# Fitting a minibinder to ribosome-recycling factor

Exposed aromatic rings pose an awkward chemical problem. Their broad faces invite nonpolar packing, while their polar groups and hydrophilic neighbours need hydrogen bonds to replace any water that a binder displaces. This site on bacterial ribosome-recycling factor presented such a mixture, with two tyrosines and a tryptophan among polar and charged side chains.

The target sequence: MVVDKKAILKDMRESMKKAVEHFKAEMTGIRAGRAHPALVENIKVDYYGAQTPIKQMGTISIPEPRQILISLWDKTAIKAVEKAIQASQLGVMPQVDGENIRITLPELTKERRVELSRLVKKYAEEARVAIRNIRRDVLDELKKQEKDSEISEDELRRLQDEIQEITNEYIEMVNKALEEKEKEILEG

The starting minibinder, 66 residues long: MSKEELKEAGFRLLGGASSKYPENPEKKAIVDRYKKRFASRADSLNEEELERLYEETKRELEEELR

Predicted complex (target, then binder):
């Protein structure tokens, strides 16, 4: 069976894209000390018998880099929301200010920032290894096809160059995302 | 409106009504009944059904708080 060069490269790109997307998802899960609505918006509150996320109970704003402000439409729910935040994995005590709930995130220590930087670098290396493994698997398949005379030596060489360019493209996506996250961790 | 937008609209409507009558126990009880109805049903309804519930809630609440 003649192997479709276009399909092989398309499948390779899709696999490498998934590796980059996985790495980016891991970066989203690492909190660099900055306030963000995602930290609280899906915390579930018992609201009249229904488990209701905070984002459906009011507005969430970020007035300062380490502060989350929640303004509830139903002010009778303030204590329930406060308790849900206290029970969450945020590990912070919300401050109730009349109609608003304020959360102040602690500043990361320098030691903690170095620790998180090491973690994100580890995840980036794992992503780059995954991308290189995908490259290796594709190259191994194409070398077998050349040995079986399904593609020419010239076609293999051209494909090898194209595959390296694609690999470099996805490696660079990981490196850029890492750089941006390291900047957030060390400068935030 | 999406289902998420309709849920937010309903909770905003009911939260606003709840804040309007802090010292009126009869009107507060009326609003609380509608909050419970909306909150308990919102997740189980599709978009069309939820829009209908929202509009019914808005209309009925206006009539009962008159």
């Amino acid at each position: 069976m003649v192997v479709d060069k276009k399909a092989i490269l398309k499948d390779m790109r899709e696999s490498m894209k998934k590796a980059v997307e996985h790495f980016k998802a891991e970066m989203t899960g690492i909190r660099a000390g900055r306030a963000h609505p995602a930290l609280v918006e899906n915390i579930k509150v018992d609201y009249y018998g229904a488990q209701t996320p905070i984002k459906q109970m009011g507005t969430i704003s970020i007035p300062e880099p380490r502060q989350i402000l929640i303004s509830l439409w139903d002010k009778t729910a303030i204590k329930a929301v406060e308790k849900a935040i206290q029970a969450s994995q945020l590990g912070v005590m919300p401050q109730v200010d009349g109609e608003n709930i304020r959360i102040t995130l602690p500043e990361l220590t320098k030691e903690r920032r170095v620790e998180l930087s090491r973690l994100v670098k580890k995840y980036a290396e794992e992503a780059r290894v995954a991308i290189r493994n995908i490259r290796r698997d594709v190259l191994d398949e194409l070398k077998k096809q050349e040995k079986d005379s399904e593609i020419s030596e010239d076609e293999l060489r051209r494909l090898q160059d194209e595959i390296q360019e694609i690999t470099n493209e996805y490696i660079e996506m990981v490196n850029k995302a890492l750089e941006e996250k390291e900047k957030e961790i060390l400068e935030g | 409106m999406s289902k998420e937008e309709l849920k937010e609209a309903g909770f905003r409507l009911l939260g606003g009504a709840s804040s309007k009558y802090p010292e009126n126990p009869e009107k507060k009880a009326i609003v609380d009944r509608y909050k419970k109805r909306f909150a308990s049903r919102a997740d189980s309804l599709n978009e069309e059904e939820l829009e209908r519930l929202y509009e019914e809630t808005k209309r009925e609440l206006e009539e009962e708080l008159r």

At the start, the binder's first helix set F11 against target Y47, T52 and Q56, K7 against target Q56, and E8 and R12 against target W73. From its second helix, D32, K35 and K36 gathered around target Y48.

Each variant was compared with the parent sequence, meaning the best design up to that point. All structures, and all verdicts on binding, were computed rather than measured.

## K36S

The K36S variant was predicted to lose a great deal of affinity. Binder K36 had rested against Y48 in a target loop, and with serine there, no reliable complex emerged. Serine was probably too short to replace the hydrocarbon stretch that lysine laid against the ring. The parent sequence stayed.

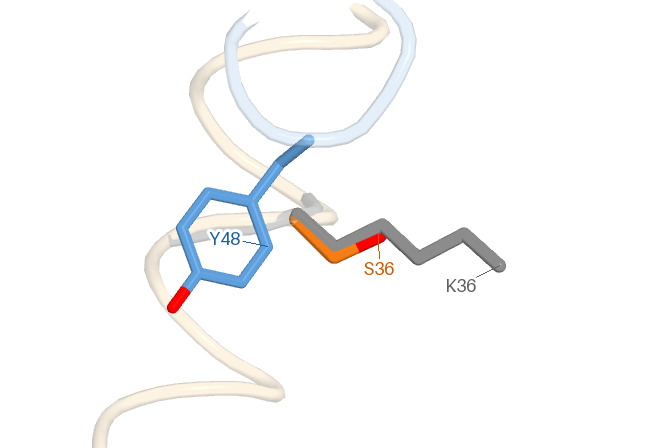
K36S is laid onto the earlier design's pose beside target Y48, with the old side chain gray, the new one orange and the target blue. These views use one predicted model apiece and draw its polar contacts as dashes; only those that persist from model to model count as bonds in the text.

## G16E

Swapped into the parent sequence, G16E boosted predicted binding. In the binder's first helix, glycine and glutamate alike only grazed target W73, and binder K7 lost its hydrogen bond to target Q56. The contacts did not explain the gain, though replacing a flexible glycine may have steadied the helix. G16E was carried forward.

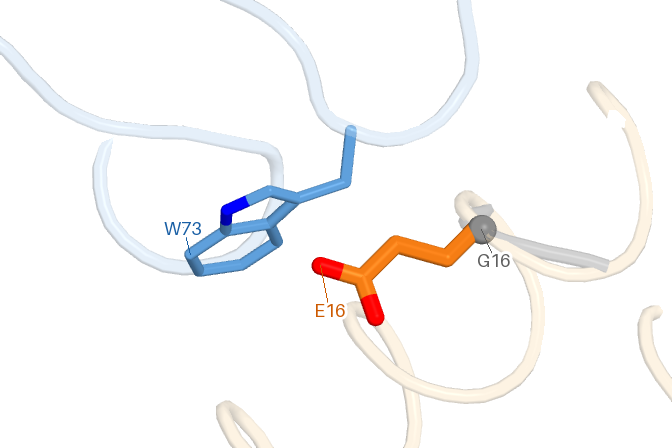
G16E is shown with target W73.

## E8Q

Once E8Q was introduced, the modelled binder was neither appreciably tighter nor weaker. Glutamine kept this first-helix position against target W73, hydrogen-bonded to the backbone of target K55, and used its own backbone to bond with target Q56. Such bonds may only have repaid the cost of displacing water. The edit was not kept.

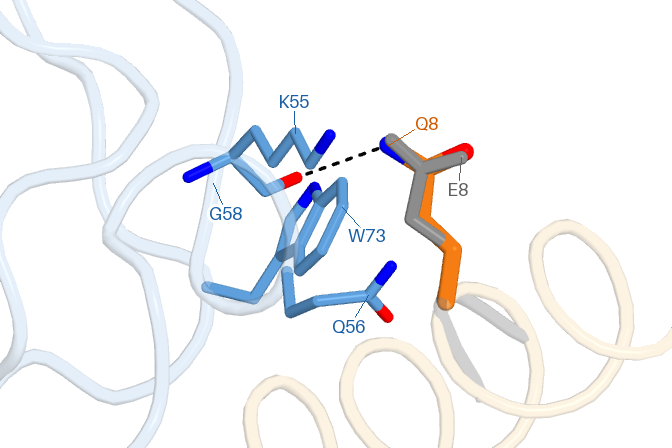
E8Q is shown with target K55, Q56, G58 and W73.

## E16L/D32G

With E16L/D32G swapped in, the binder ended up far weaker in the prediction, and could not be placed on the target with confidence. Binder E16 had only brushed target W73, whereas D32 had both leaned on target Y48 and hydrogen-bonded to it. Glycine would remove those contacts and might loosen the second helix, but neither edit was tested alone. Both were dropped.

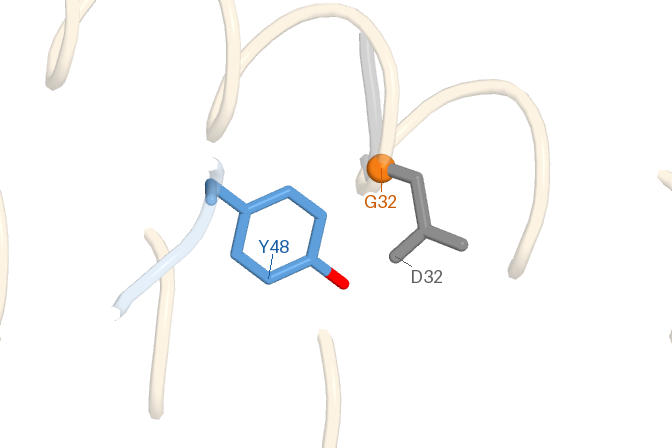
D32G is shown with target Y48.

## S19V/K35M

According to the model, S19V/K35M likely diminished binding severely, leaving no trustworthy bound structure. Binder S19, in the first helix, had skimmed target W73 and K75. Binder K35 had offered packing and a hydrogen bond to target Y48, plus a salt bridge to target D74. Both edits removed polar groups, and valine is also a poor helix former, so this pair alone could not locate the damage. The parent sequence was unchanged.

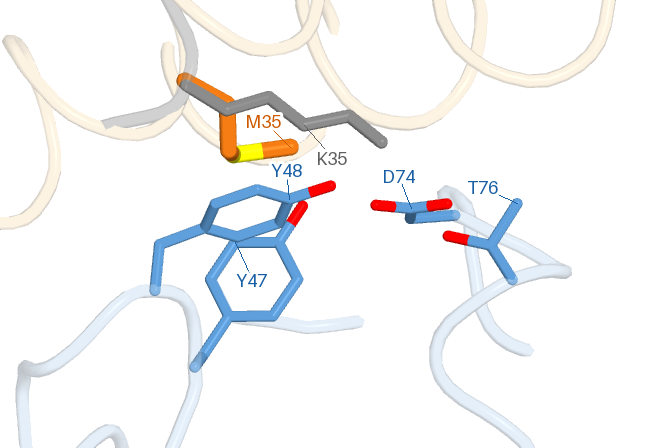
K35M is laid onto the earlier design's pose near target Y47, Y48, D74 and T76.

## R12N/E16P

The R12N/E16P variant suffered a large loss of predicted affinity and was set aside, with no dependable binding arrangement. Asparagine would struggle to reach as far as binder R12 had along target W73. Binder E16 had made little contact with that ring, but proline lacks a backbone amide hydrogen and could have disrupted the first helix. Either edit might have been responsible.

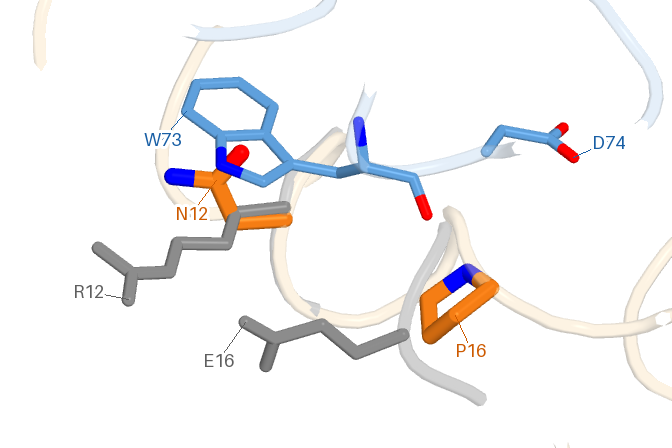
R12N/E16P is laid onto the earlier design's pose beside target W73 and D74.

## F11S/K35Y

Placed in the parent sequence, F11S/K35Y greatly impaired computed binding, and the binder's position became uncertain. Serine removed the ring that binder F11 had pressed against target Y47, T52 and Q56. Tyrosine put a bulky, neutral ring where binder K35 had met target Y48 and paired with target D74. Changing contacts on both helices may have been too much, and neither edit was retained.

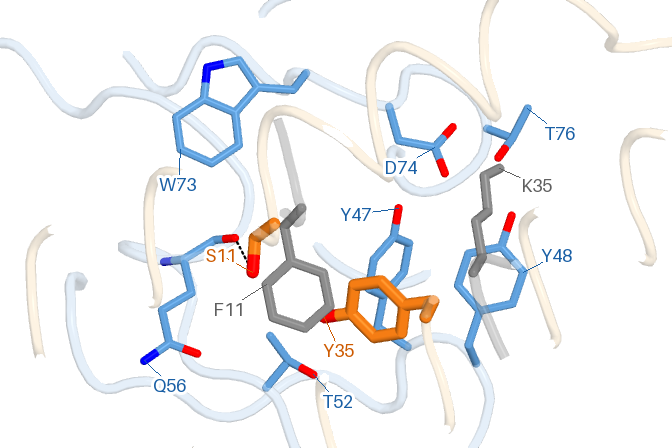
F11S/K35Y is shown with target residues including Y47, Y48, T52, Q56 and D74.

## A39D

Once A39D was introduced, the binder was expected to be far weaker, and no convincing complex formed. Binder A39, in the second helix, had sat just within reach of target Y47, Y48 and A50. Aspartate plausibly brought extra bulk and a poorly hydrated charge into that space. Alanine stayed.

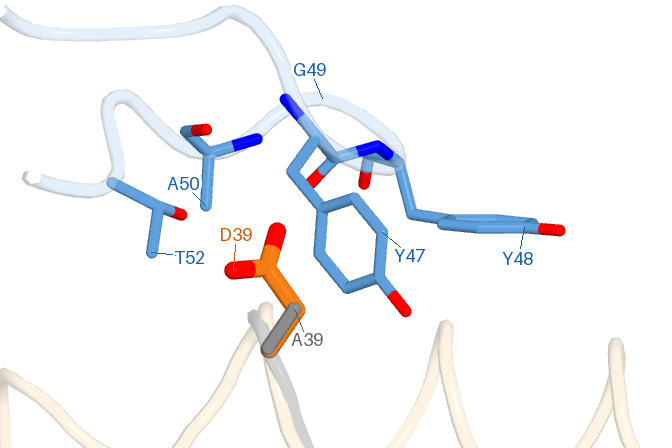
A39D is laid onto the earlier design's pose near target Y47, Y48, G49, A50 and T52.

## E16R/K35M

Swapping in E16R/K35M produced a stronger predicted binder. Binder R16 lay against target W73, which glutamate had hardly reached. Binder M35 gave up lysine's hydrogen bond to target Y48 and salt bridge to target D74, but nestled against both target Y47 and Y48.

Arginine's flat, positive end suits a tryptophan face, and flexible methionine fits well against aromatic rings, so either could have helped. K35M was evidently acceptable here, suggesting that the earlier S19V/K35M loss involved valine or that particular combination. Both E16R and K35M entered the parent sequence.

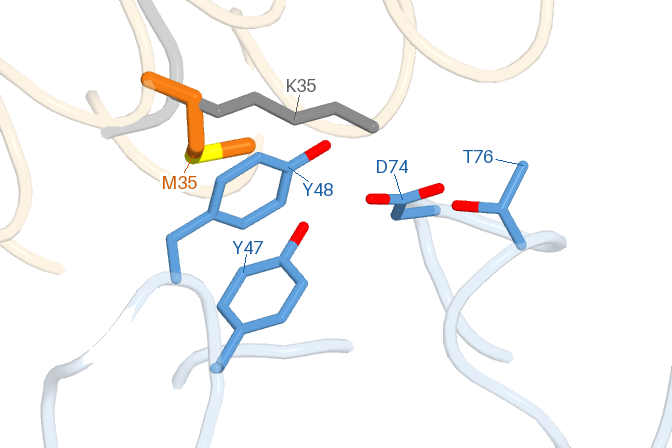
K35M is shown with target Y47, Y48, D74 and T76.

## D32M

By the model's account, D32M likely diminished binding. Methionine still touched target Y48 but lost aspartate's hydrogen bond to it. Elsewhere, binder K7 slipped off target Q56, while the backbone of binder E8 gained a hydrogen bond to that residue. This single edit suggested that packing alone was not enough at position 32, and aspartate remained.

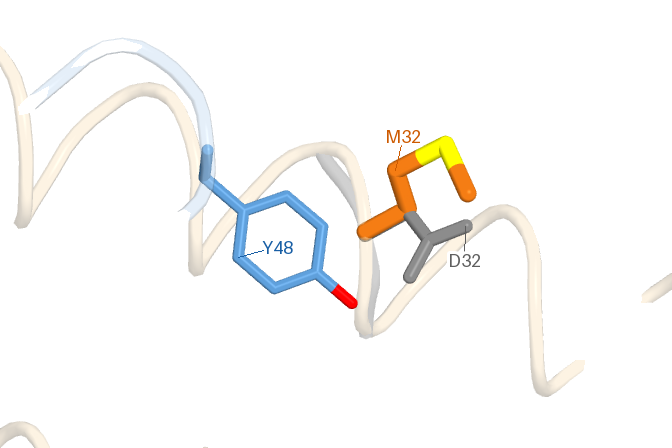
D32M is shown with target Y48.

## P22K

The P22K variant gained a great deal of predicted affinity. Proline in this binder loop had made no lasting contact, whereas lysine rested against T76 in a target helix. Binder S18 also settled against target D74 and hydrogen-bonded to target T76, and binder K28 formed a hydrogen bond to target Y48. Releasing proline's backbone constraint may have let the flanking helices seat more closely. P22K was carried forward.

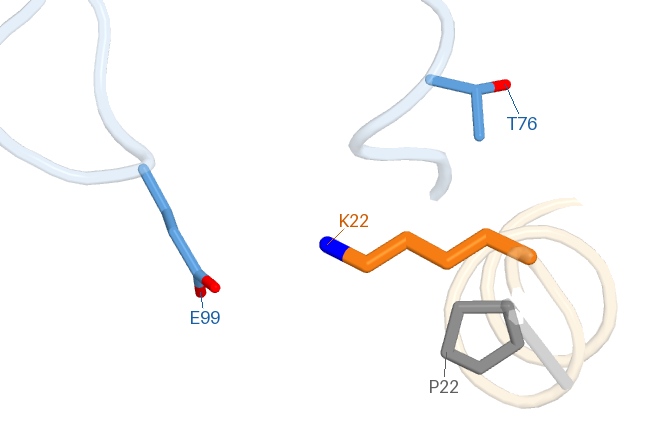
P22K is shown with target T76 and E99.

## R12W

Introduced into the parent sequence, R12W impaired modelled binding. Both side chains lay against target W73, so the contacts offered no clear explanation. Arginine's charge or flexibility may have suited that ring better than a second rigid tryptophan did. Binder R12 was kept.

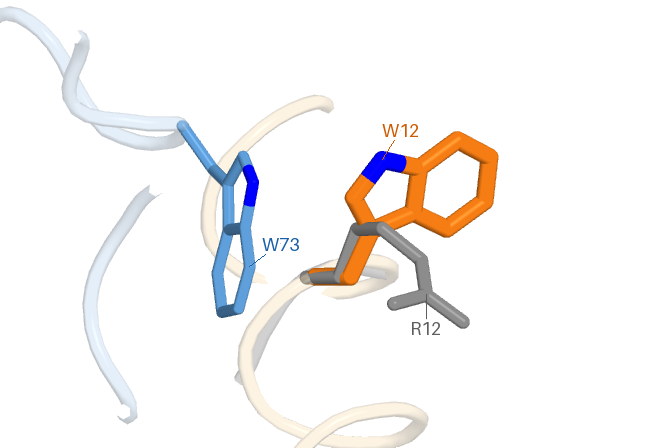
R12W is shown with target W73.

## F11A/R16P

With F11A/R16P in place, the binder became far weaker in the calculation and found no reliable seat on the target. Alanine removed the ring that had met target Y47, T52 and Q56. Proline took away the arginine beside target W73 and risked kinking the first helix. Their effects could not be separated, and both were discarded.

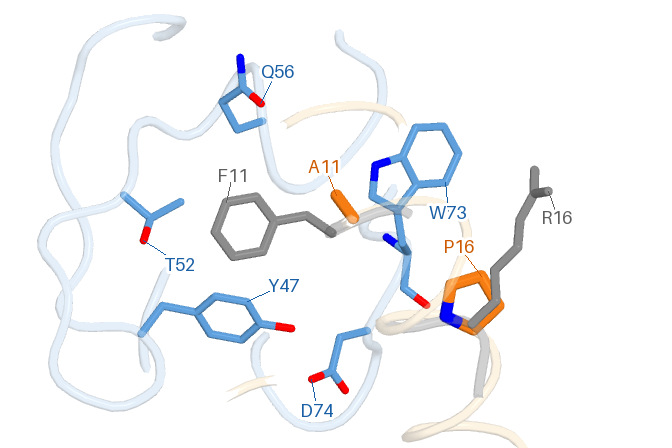
F11A/R16P is laid onto the earlier design's pose near target Y47, T52, Q56, W73 and D74.

## R16A/D32K

After R16A/D32K was swapped in, the binder ended up with much weaker predicted binding. Binder A16 scarcely reached target W73, and K32 touched target Y48 without aspartate's hydrogen bond. Binder K28 also lost its bond to Y48, although binder S18 gained one. Reduced tryptophan coverage and the charge reversal near K28 could both have contributed. The parent sequence stood.

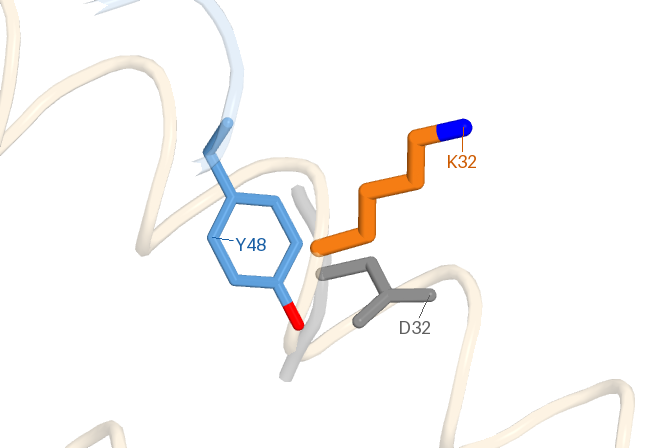
D32K is shown with target Y48.

## F11V/M35R

The model indicated that F11V/M35R likely cut binding sharply, with the binder shifting to a different pose. Binder V11 met target W73 and D74 instead of Y47, T52 and Q56. Binder R35 left the two target tyrosines to contact and hydrogen-bond with target T52. A smaller side chain at 11 and a charged one at 35 may together have undone the packing around target Y47. Neither edit was kept.

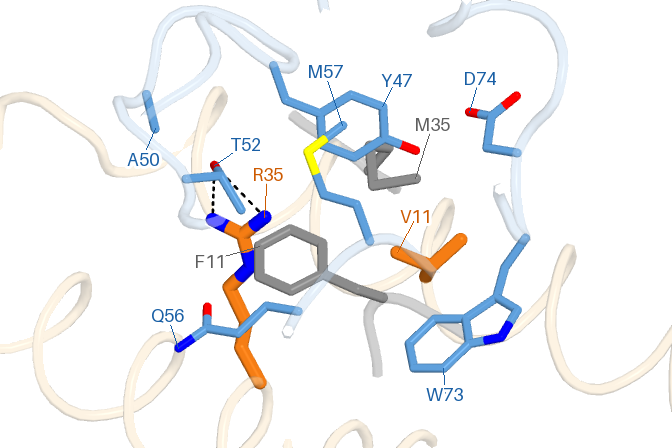
F11V/M35R is shown with target residues including Y47, T52, Q56, W73 and D74.

## G16R/P22K/K35M

The best design overall differed from the start by G16R/P22K/K35M. It ranked far above the starting binder, and its interface was predicted with confidence.

The final sequence: MSKEELKEAGFRLLGRASSKYKENPEKKAIVDRYMKRFASRADSLNEEELERLYEETKRELEEELR

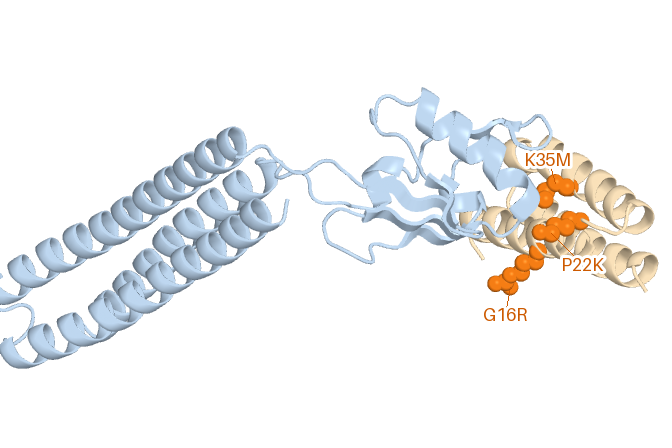
The final complex is shown with the target pale blue, the binder pale orange and the side chains that differ from the start as orange spheres.

## What this target wants from a binder

The predictions favored covering the target's aromatic rings while supplying polar partners at their edges. On the binder's first helix, that meant a large hydrophobic ring at 11 for target Y47, T52 and Q56, and arginines at 12 and 16 for target W73. On the second helix, it meant a hydrogen-bonding aspartate at 32 and a long lysine at 36 for target Y48, methionine at 35 across both tyrosines, and a small alanine at 39. The preferences for F11, R16 and M35 were less certain, because they rested on paired edits.

In the binder's loop, the predictions strongly favored lysine over proline at 22, beside target T76. Around it, the final model had hydrogen bonds from binder S18 to target D74 and T76, from binder S19 to the backbone of target W73 and K75, and from binder K28 to target Y48.

The predictions argued against serine at binder position 36, aspartate at 39, tryptophan at 12, and giving up the hydrogen bond at 32. Every pair of edits that shrank binder F11 or put proline into the first helix also fared far worse.